A binder for this site on a DUF501 domain-containing protein from Actinomycetota had to reconcile two kinds of chemistry. Aromatic and aliphatic groups, which favor burial, lay among charged side chains and exposed backbone groups, which need polar partners once water is displaced.

Target sequence: MSAQDRDDAAKQLGRELRGEVYLASRCPHARVEVIATSPLLDEKTPFPTLFWLTCPLLKYEVAKLENSDFRVRLKERLVSDSGFAEALEQAENRYNGEREHWAREMGKSEAGVYFEGRRGIGGTVSGGMKCLHAHLAHFLAGEANPIGADVAAAIRDCQVERCDGNCERFIKGARKS

The starting design was a 68-residue minibinder of three helices: MSEAELRREILREYRSLVEANGISRSELSRMIARTRIRLRNGPRRTRRWRRYLRIRLWVLRILRRERR

Co-folded model of the target and the binder:
């Protein structure tokens, strides 16, 4: 990841980035949109989140979805649509598989135990959808995440319609009405 | 798992996503571009996962050709 991309991502998130981070997606304005973060911040500190959504406009729009009936409709679909539920399980398996592989290559040979209880996408409980930001980030990284695909379909046009590529307009609780 | 088996598994998984979520040809193009970003910019040490990403590109291109 270039120094400029790393600096841009830190500004978007409002914090310093620790550990290894890599570019995973750019927005339509060629800005950083998603980063991949190593499962270890240092030798001793696990980090269960594999992909971070950095676009402040998307973060704001996802927060609005989380405060709506969107999650209720997803929960109903998980119960009523076995294909959707299976796709989510496979997305979780790939998320965990990549995180475990990366941790193992960093020297943690028993990586599965390291993330026990954190197998949900975003480092949450398995089968959960509480962190729509993490599901969207997973999908925007090119992964087959059915929840992320639904979130993307609901809000992605906002980046073209409401953003000119100046991320700073949306930082610090990007409230738009 | 052989490469052929992995190709079939990944193809089935992404085909299922395309069908379940109505993924458009344009979205498949975006998924290809993002996979290329990860291959160019991702950690080099995760060689098995990089192989998966290359197979994903192959799969996504097939699925895009099938869409109109």
């Amino acid at each position: 990841m270039s120094a400029q991309d790393r600096d841009d991502a830190a500004k978007q998130l409002g914090r310093e980035l620790r550990g290894e981070v890599y570019l995973a997606s750019r927005c339509p304005h060629a800005r950083v949109e998603v980063i991949a973060t190593s499962p270890l911040l240092d030798e001793k500190t696990p980090f269960p989140t594999l992909f971070w959504l950095t676009c402040p406009l998307l973060k704001y729009e996802v927060a609005k979805l989380e405060n709506s009936d969107f999650r209720v409709r997803l929960k109903e679909r998980l119960v009523s649509d076995s294909g959707f539920a299976e796709a989510l399980e496979q997305a979780e398996n790939r998320y965990n598989g990549e995180r475990e592989h990366w941790a193992r290559e960093m020297g943690k040979s028993e990586a599965g135990v390291y993330f026990e209880g954190r197998r949900g996408i975003g480092g949450t409980v398995s089968g959960g959808m509480k962190c729509l930001h993490a599901h969207l980030a997973h999908f925007l990284a090119g992964e087959a995440n059915p929840i992320g695909a639904d979130v993307a379909a609901a809000i992605r046009d906002c980046q073209v319609e409401r953003c000119d590529g100046n991320c700073e307009r949306f930082i610090k609780g990007a409230r738009k009405s | 798992m052989s490469e052929a088996e992995l190709r079939r598994e990944i193809l089935r998984e992404y085909r299922s996503l395309v069908e379940a979520n109505g993924i458009s040809r344009s979205e498949l193009s975006r998924m290809i571009a993002r996979t290329r970003i990860r291959l160019r910019n991702g950690p080099r040490r995760t060689r098995r996962w990089r192989r998966y990403l290359r197979i994903r590109l192959w799969v996504l291109r097939i699925l895009r050709r099938e869409r109109r």

All structures and binding effects described here came from computer prediction, not from laboratory measurement. Each trial made replacements in the best binder so far, the current lead, and was judged against it.

The first trial made N21R/R45Q, and predicted binding moved sharply downward. Binder Asn21 had hydrogen-bonded to the target's Asp150 and Pro146 backbone. Arginine formed a salt bridge with Asp150, but lost the backbone bond and approached the like charge of target Arg77. Gln45 gave up a salt bridge to target Glu20. Either change could have been responsible, and neither was kept.

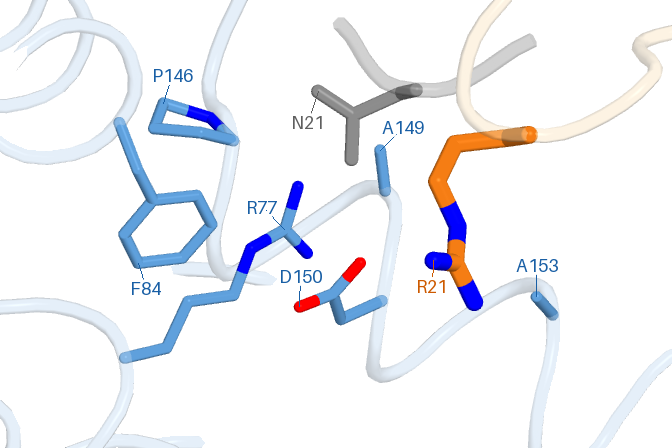
N21R near target Arg77, Pro146 and Asp150, with the old side chain gray, the new one orange and target residues blue. These views use one predicted model apiece and draw its polar contacts as dashes; the text counts only contacts that most of the models share.

T46S was a predicted gain for binding. Thr46, in a binder loop, had rested against target His101 and Trp102, whereas serine, shorter by a methyl group, made no lasting contact. The contacts did not explain the improvement. This variant became the current lead.

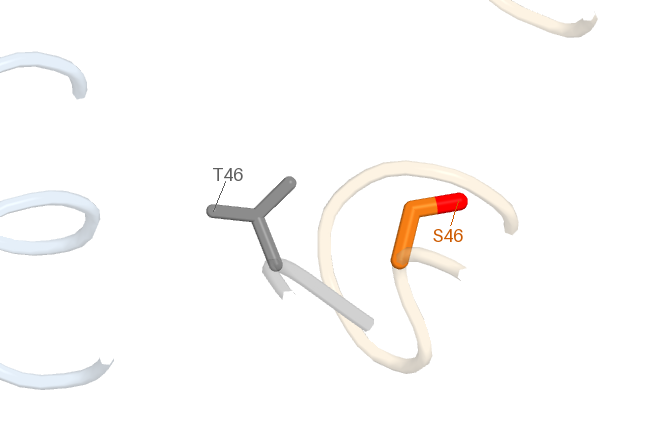
T46S, with the old binder laid onto the new pose and no target residue close enough to draw.

For E9P/N21D, the computed verdict was far worse. Pro9 removed a salt bridge to target Arg94 and put a poor helix former into the first helix. Asp21 lost the asparagine's hydrogen bonds and faced target Asp150 with a like charge. Both were plausible liabilities, and the pair was dropped.

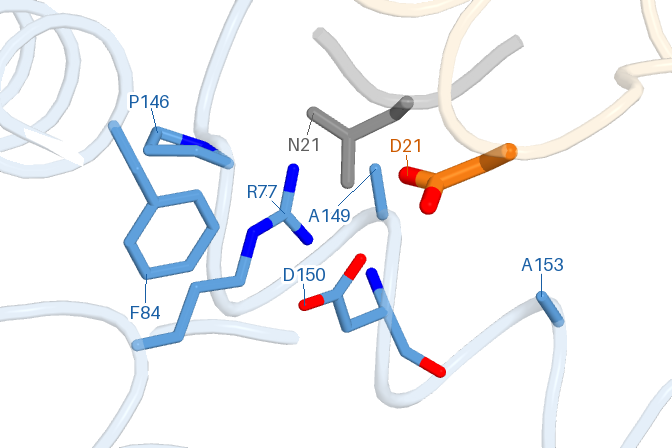
N21D near target Pro146, Ala149 and Asp150.

The binder was next altered by P43M/R44N, and its modelled grip loosened. Met43 reached beyond proline's partner, target Tyr22, to Ala36, Phe51 and Trp102, while Asn44 added a hydrogen bond to target Glu98. However, binder Arg38 lost its hold on target Ala24 and Ala141. The new loop contacts may have come at the second helix's expense, and the current lead stood.

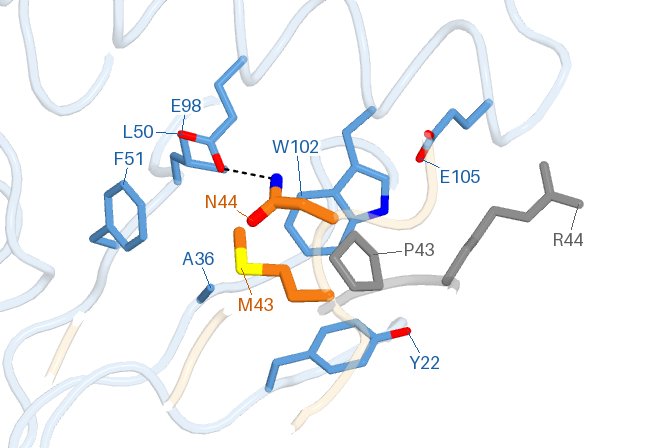
P43M/R44N among target Tyr22, Phe51, Glu98 and Trp102.

The L17M/R38T variant, modelled with the target, appeared a much weaker binder. Met17 touched more target residues than leucine had, but Thr38 could not reproduce arginine's salt bridges to target Glu98 and Glu143. It met target Ser25 and Arg26 instead, and the pose shifted. Loss of the long, positive side chain was the likelier cause, though not isolated. The pair was discarded.

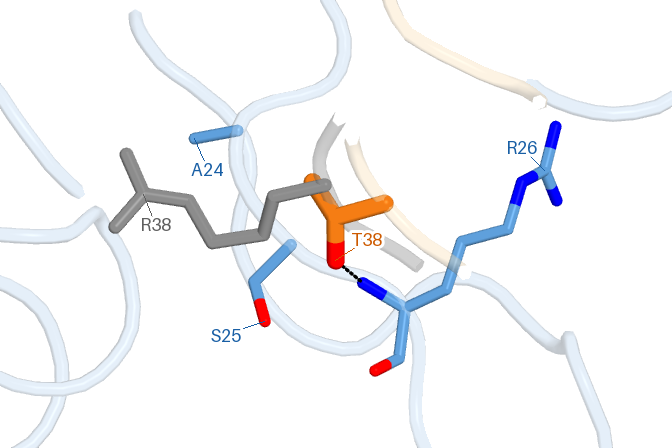
R38T beside target Ala24, Ser25 and Arg26, with the old binder laid onto the new pose.

With L17F/W49I, predicted binding moved upward. Binder Leu17 had lain against target Ala144 and Pro146, and the phenyl ring extended this to Phe139, Asn145 and Ala149, apparently filling a largely nonpolar patch more fully. In the third helix, Ile49 kept tryptophan's contact with target Glu98 and Trp102 and added His101. The credit could not be divided, and both entered the current lead.

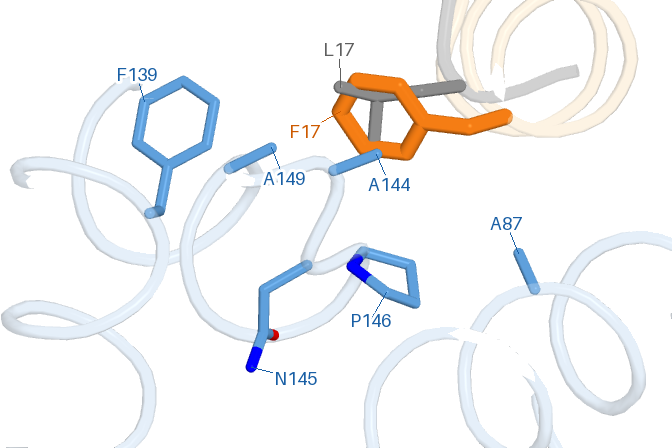
L17F against target Phe139, Ala144, Pro146 and Ala149.

M31L/P43A was a predicted loss for binding. Leu31 settled against target Phe139 and Gly142, which methionine had only grazed, but Ala43 abandoned proline's contact with target Tyr22. Both variants lacking Pro43 had now fared worse, suggesting that its rigidity helped the loop, although each carried a second replacement. The current lead was retained.

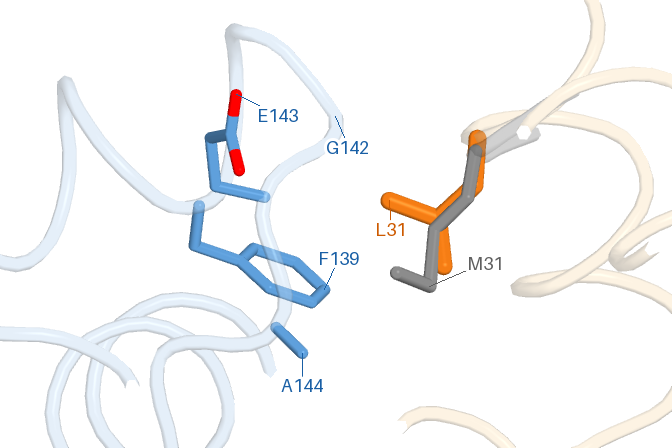
M31L beside target Phe139 and Gly142.

For R48H/R56Y, the computed verdict was essentially no difference. His48 lay against target His101 as arginine had. Tyr56 exchanged a salt bridge with target Glu143 and backbone hydrogen bonds for packing against Arg94 and Glu143. Binder Arg38 picked up bonds to Glu143 and the target's Ala141 backbone, perhaps compensating. The pair was not adopted.

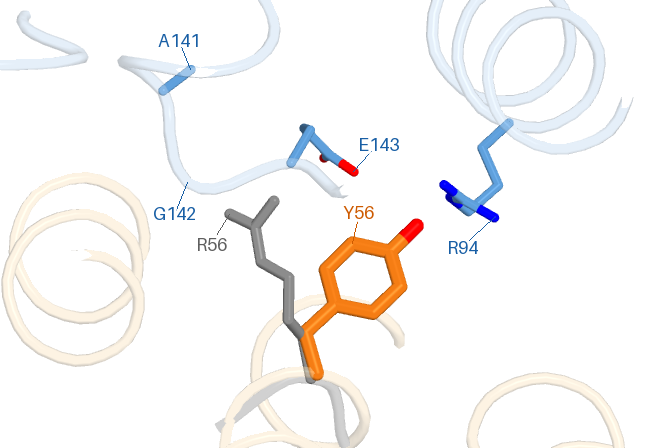
R56Y near target Arg94, Gly142 and Glu143.

N21Y/I49T was then introduced, and the modelled grip slackened. Tyr21 still lay against target Phe84 and Pro146, but lacked asparagine's hydrogen bonds. Thr49 only brushed target Glu98 and His101 and no longer reached Trp102. Neither replacement was carried forward.

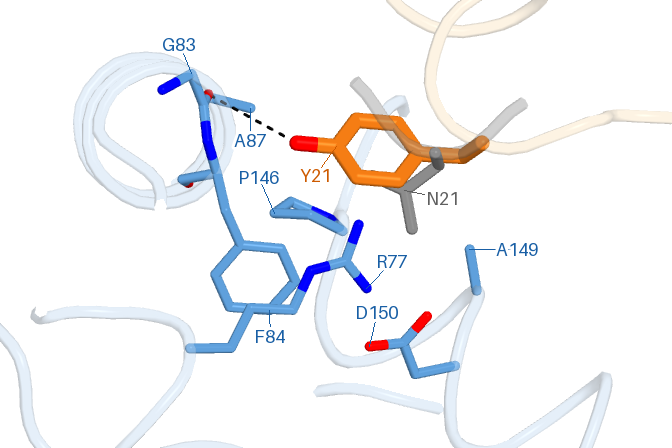
N21Y near target Phe84, Pro146 and Asp150.

The variant with I49T alone also appeared a weaker binder in the model and was set aside. Threonine is branched like isoleucine but shorter and more polar, which probably left it unable to cover the target surface around Trp102. Since it sufficed for a loss, the preceding trial could not establish that Tyr21 was harmful.

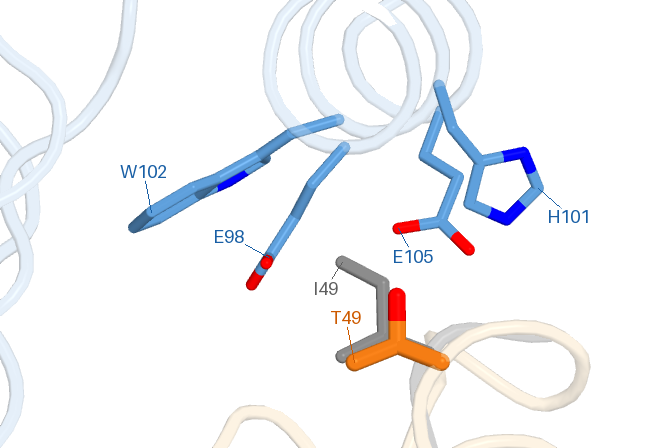
I49T facing target Glu98, His101 and Trp102.

Under E13W, predicted binding fell steeply. Binder Glu13 had touched target Gln90 and formed a salt bridge with Arg94. Tryptophan touched both but offered no charge, and neighboring binder Tyr14 lost its contact with Arg94. Bulk seemed a poor substitute for an ion pair, so glutamate stayed.

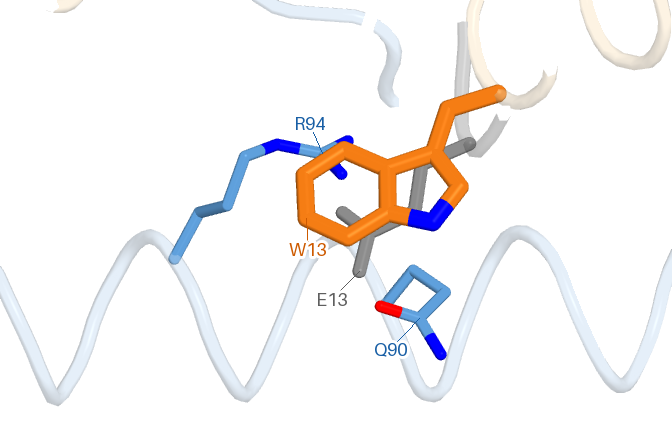
E13W beside target Gln90 and Arg94.

E27Y/I49N was a large predicted loss. Tyr27 surrendered glutamate's salt bridge to target Arg156 and its packing against Phe139. Asn49 scarcely reached target Glu98, consistent with threonine's poor showing as another short, polar residue there. Their separate costs were unknown, and both were rejected.

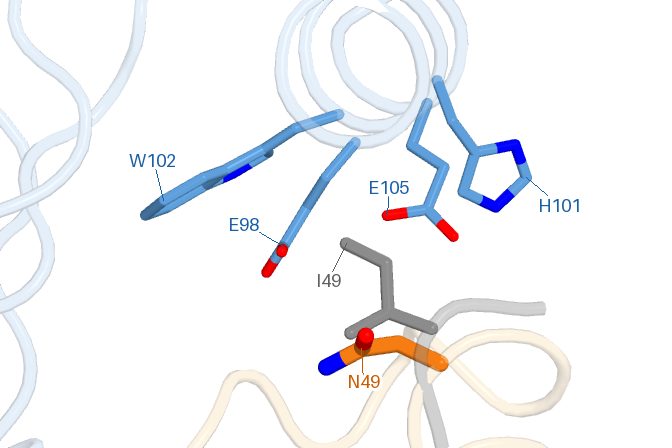
I49N facing target Glu98, His101 and Trp102.

For E13I/R34K, the computed verdict was worse. Ile13 lost the salt bridge to target Arg94. Lys34 preserved arginine's hydrogen bond to the target's Leu140 backbone and added bonds to Ser25 and Glu33, though it lost contact with Gly142. The missing acid at position 13 could have accounted for the decline, but lysine was not tested alone. The current lead was unchanged.

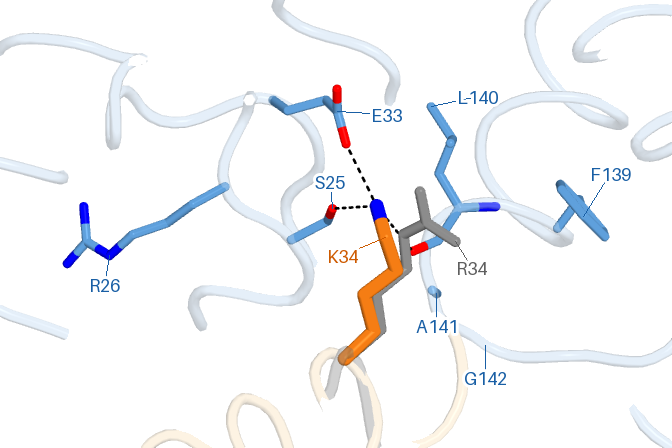
R34K near target Ser25, Glu33 and Leu140.

The binder was altered by E13V/F17L, and its modelled grip loosened greatly. Val13 was another uncharged residue opposite target Arg94, while the return to Leu17 gave up the target's Phe139, Asn145 and Ala149. The first helix thus lost both an ion pair and nonpolar coverage, and the variant was abandoned.

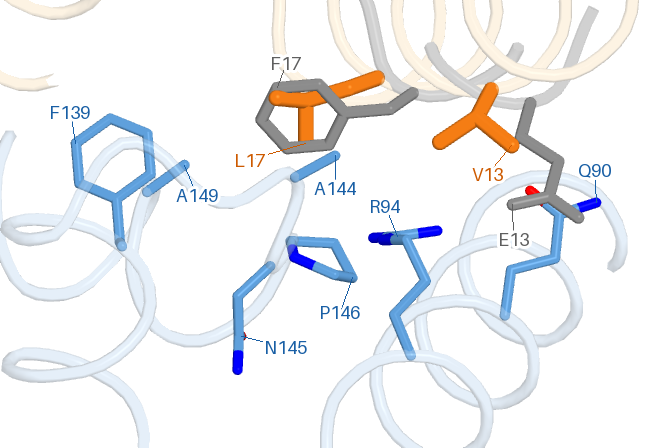
E13V/F17L near target Gln90, Arg94, Phe139 and Pro146.

The I49M variant seemed no different as a binder when modelled. Methionine retained packing only against target Glu98, yet fared better than threonine had. Nonpolar character and adequate size may therefore have mattered more here than any particular contact with target Trp102. Ile49 remained.

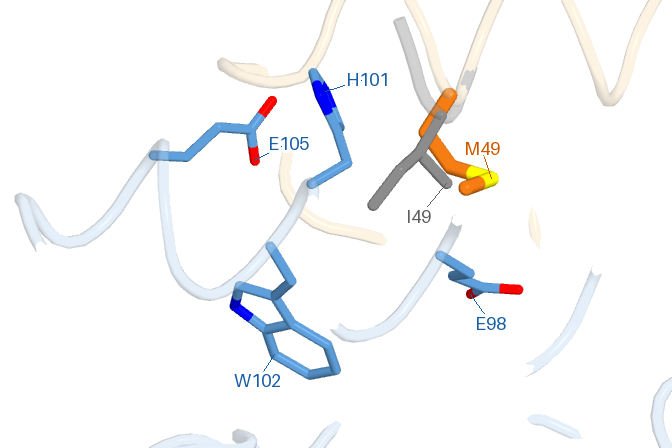
I49M facing target Glu98, His101 and Trp102.

With S16I/G42V, the predicted direction of binding was upward. Binder Ser16 had made no stable contact, whereas isoleucine lay against target Gly83 and Glu86, where glycine's lack of a side chain presumably left room. Nearby, binder Arg12 gained a salt bridge to Glu86, and binder Ala20 met target Phe84. Val42 had no persistent partner, although an effect on loop shape could not be excluded. Both joined the current lead.

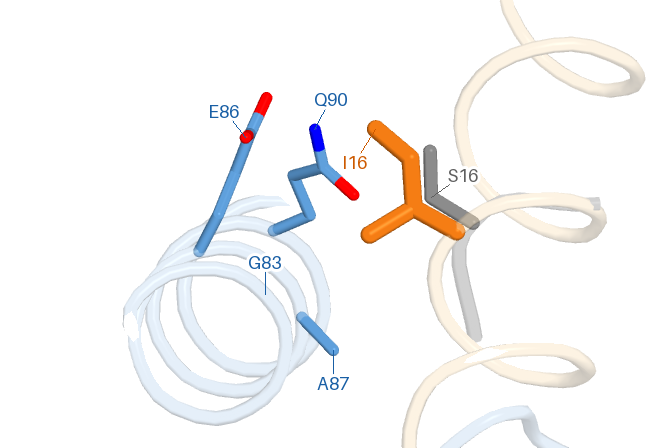
S16I beside target Gly83 and Glu86.

R34E was a severe predicted loss, yielding no reliable pose, and was rejected. Binder Arg34 had donated a hydrogen bond to the target's Leu140 backbone, as lysine also could. Glutamate could not, and its charge may have been repelled by backbone carbonyls and target Glu33. Removing the like charge near target Arg156 evidently did not compensate.

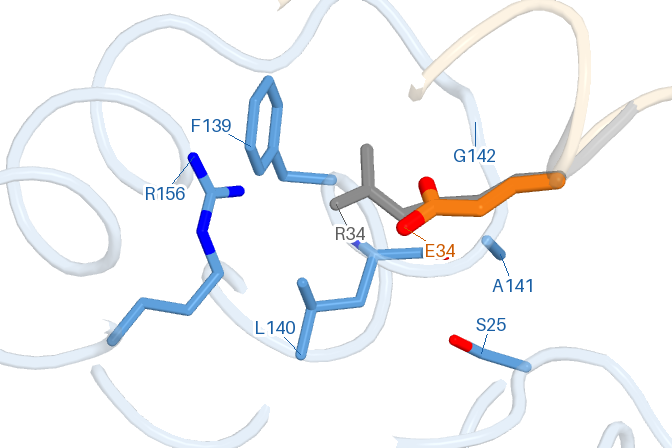
R34E near target Leu140, Gly142 and Arg156, with the variant laid onto the earlier pose.

For E13D/A20S, the computed verdict was about the same. Asp13 kept the salt bridge to target Arg94, despite nearing the like charge of Glu86, supporting the inference that this position needed an acid. Ser20 preserved the backbone hydrogen bond to target Arg77 and touched Gly83 instead of Phe84. The current lead stood.

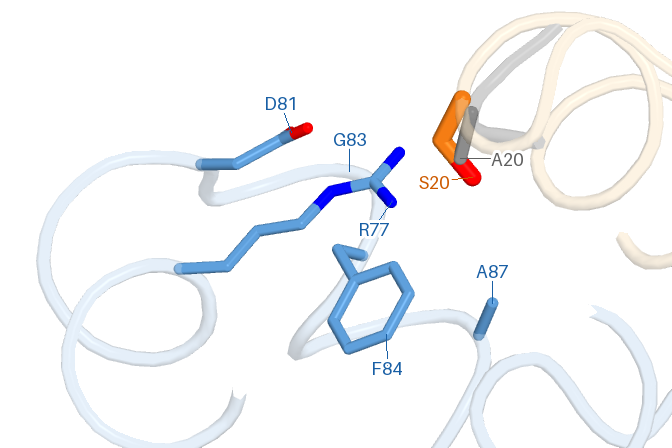
A20S near target Arg77, Gly83 and Phe84.

The best design overall carried S16I/L17F/G42V/T46S/W49I. It was predicted to bind far better than the starting design, with a confidently modelled interface.

Final sequence: MSEAELRREILREYRIFVEANGISRSELSRMIARTRIRLRNVPRRSRRIRRYLRIRLWVLRILRRERR

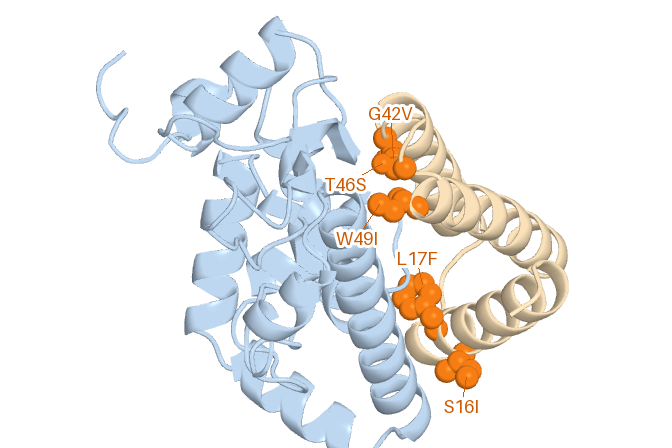
The final complex, with the target pale blue, the binder pale orange and side chains that differ from the start as orange spheres.

The predictions favored nonpolar packing framed by well-matched polar groups. In the binder's first helix, they favored an acid at position 13 opposite target Arg94, isoleucine at 16 over target Gly83, and phenylalanine at 17 on the patch around target Phe139 and Pro146. Asn21 supplied hydrogen bonds to the target's Asp150 and Pro146 backbone. In the second helix, the favored arrangement paired Glu27 with target Arg156, Arg34 with the target's Leu140 backbone, and Arg38 with target Glu98. Beyond it, proline at 43, serine at 46, and isoleucine or methionine at 49 were preferred. Many of these preferences rested on paired replacements and were correspondingly less certain.

The clearest things to avoid, on the computed evidence, were an uncharged residue at binder position 13, an acid at 34 and a short, polar residue at 49. Charged residues at 21 and shortening of Arg38 were also suspect.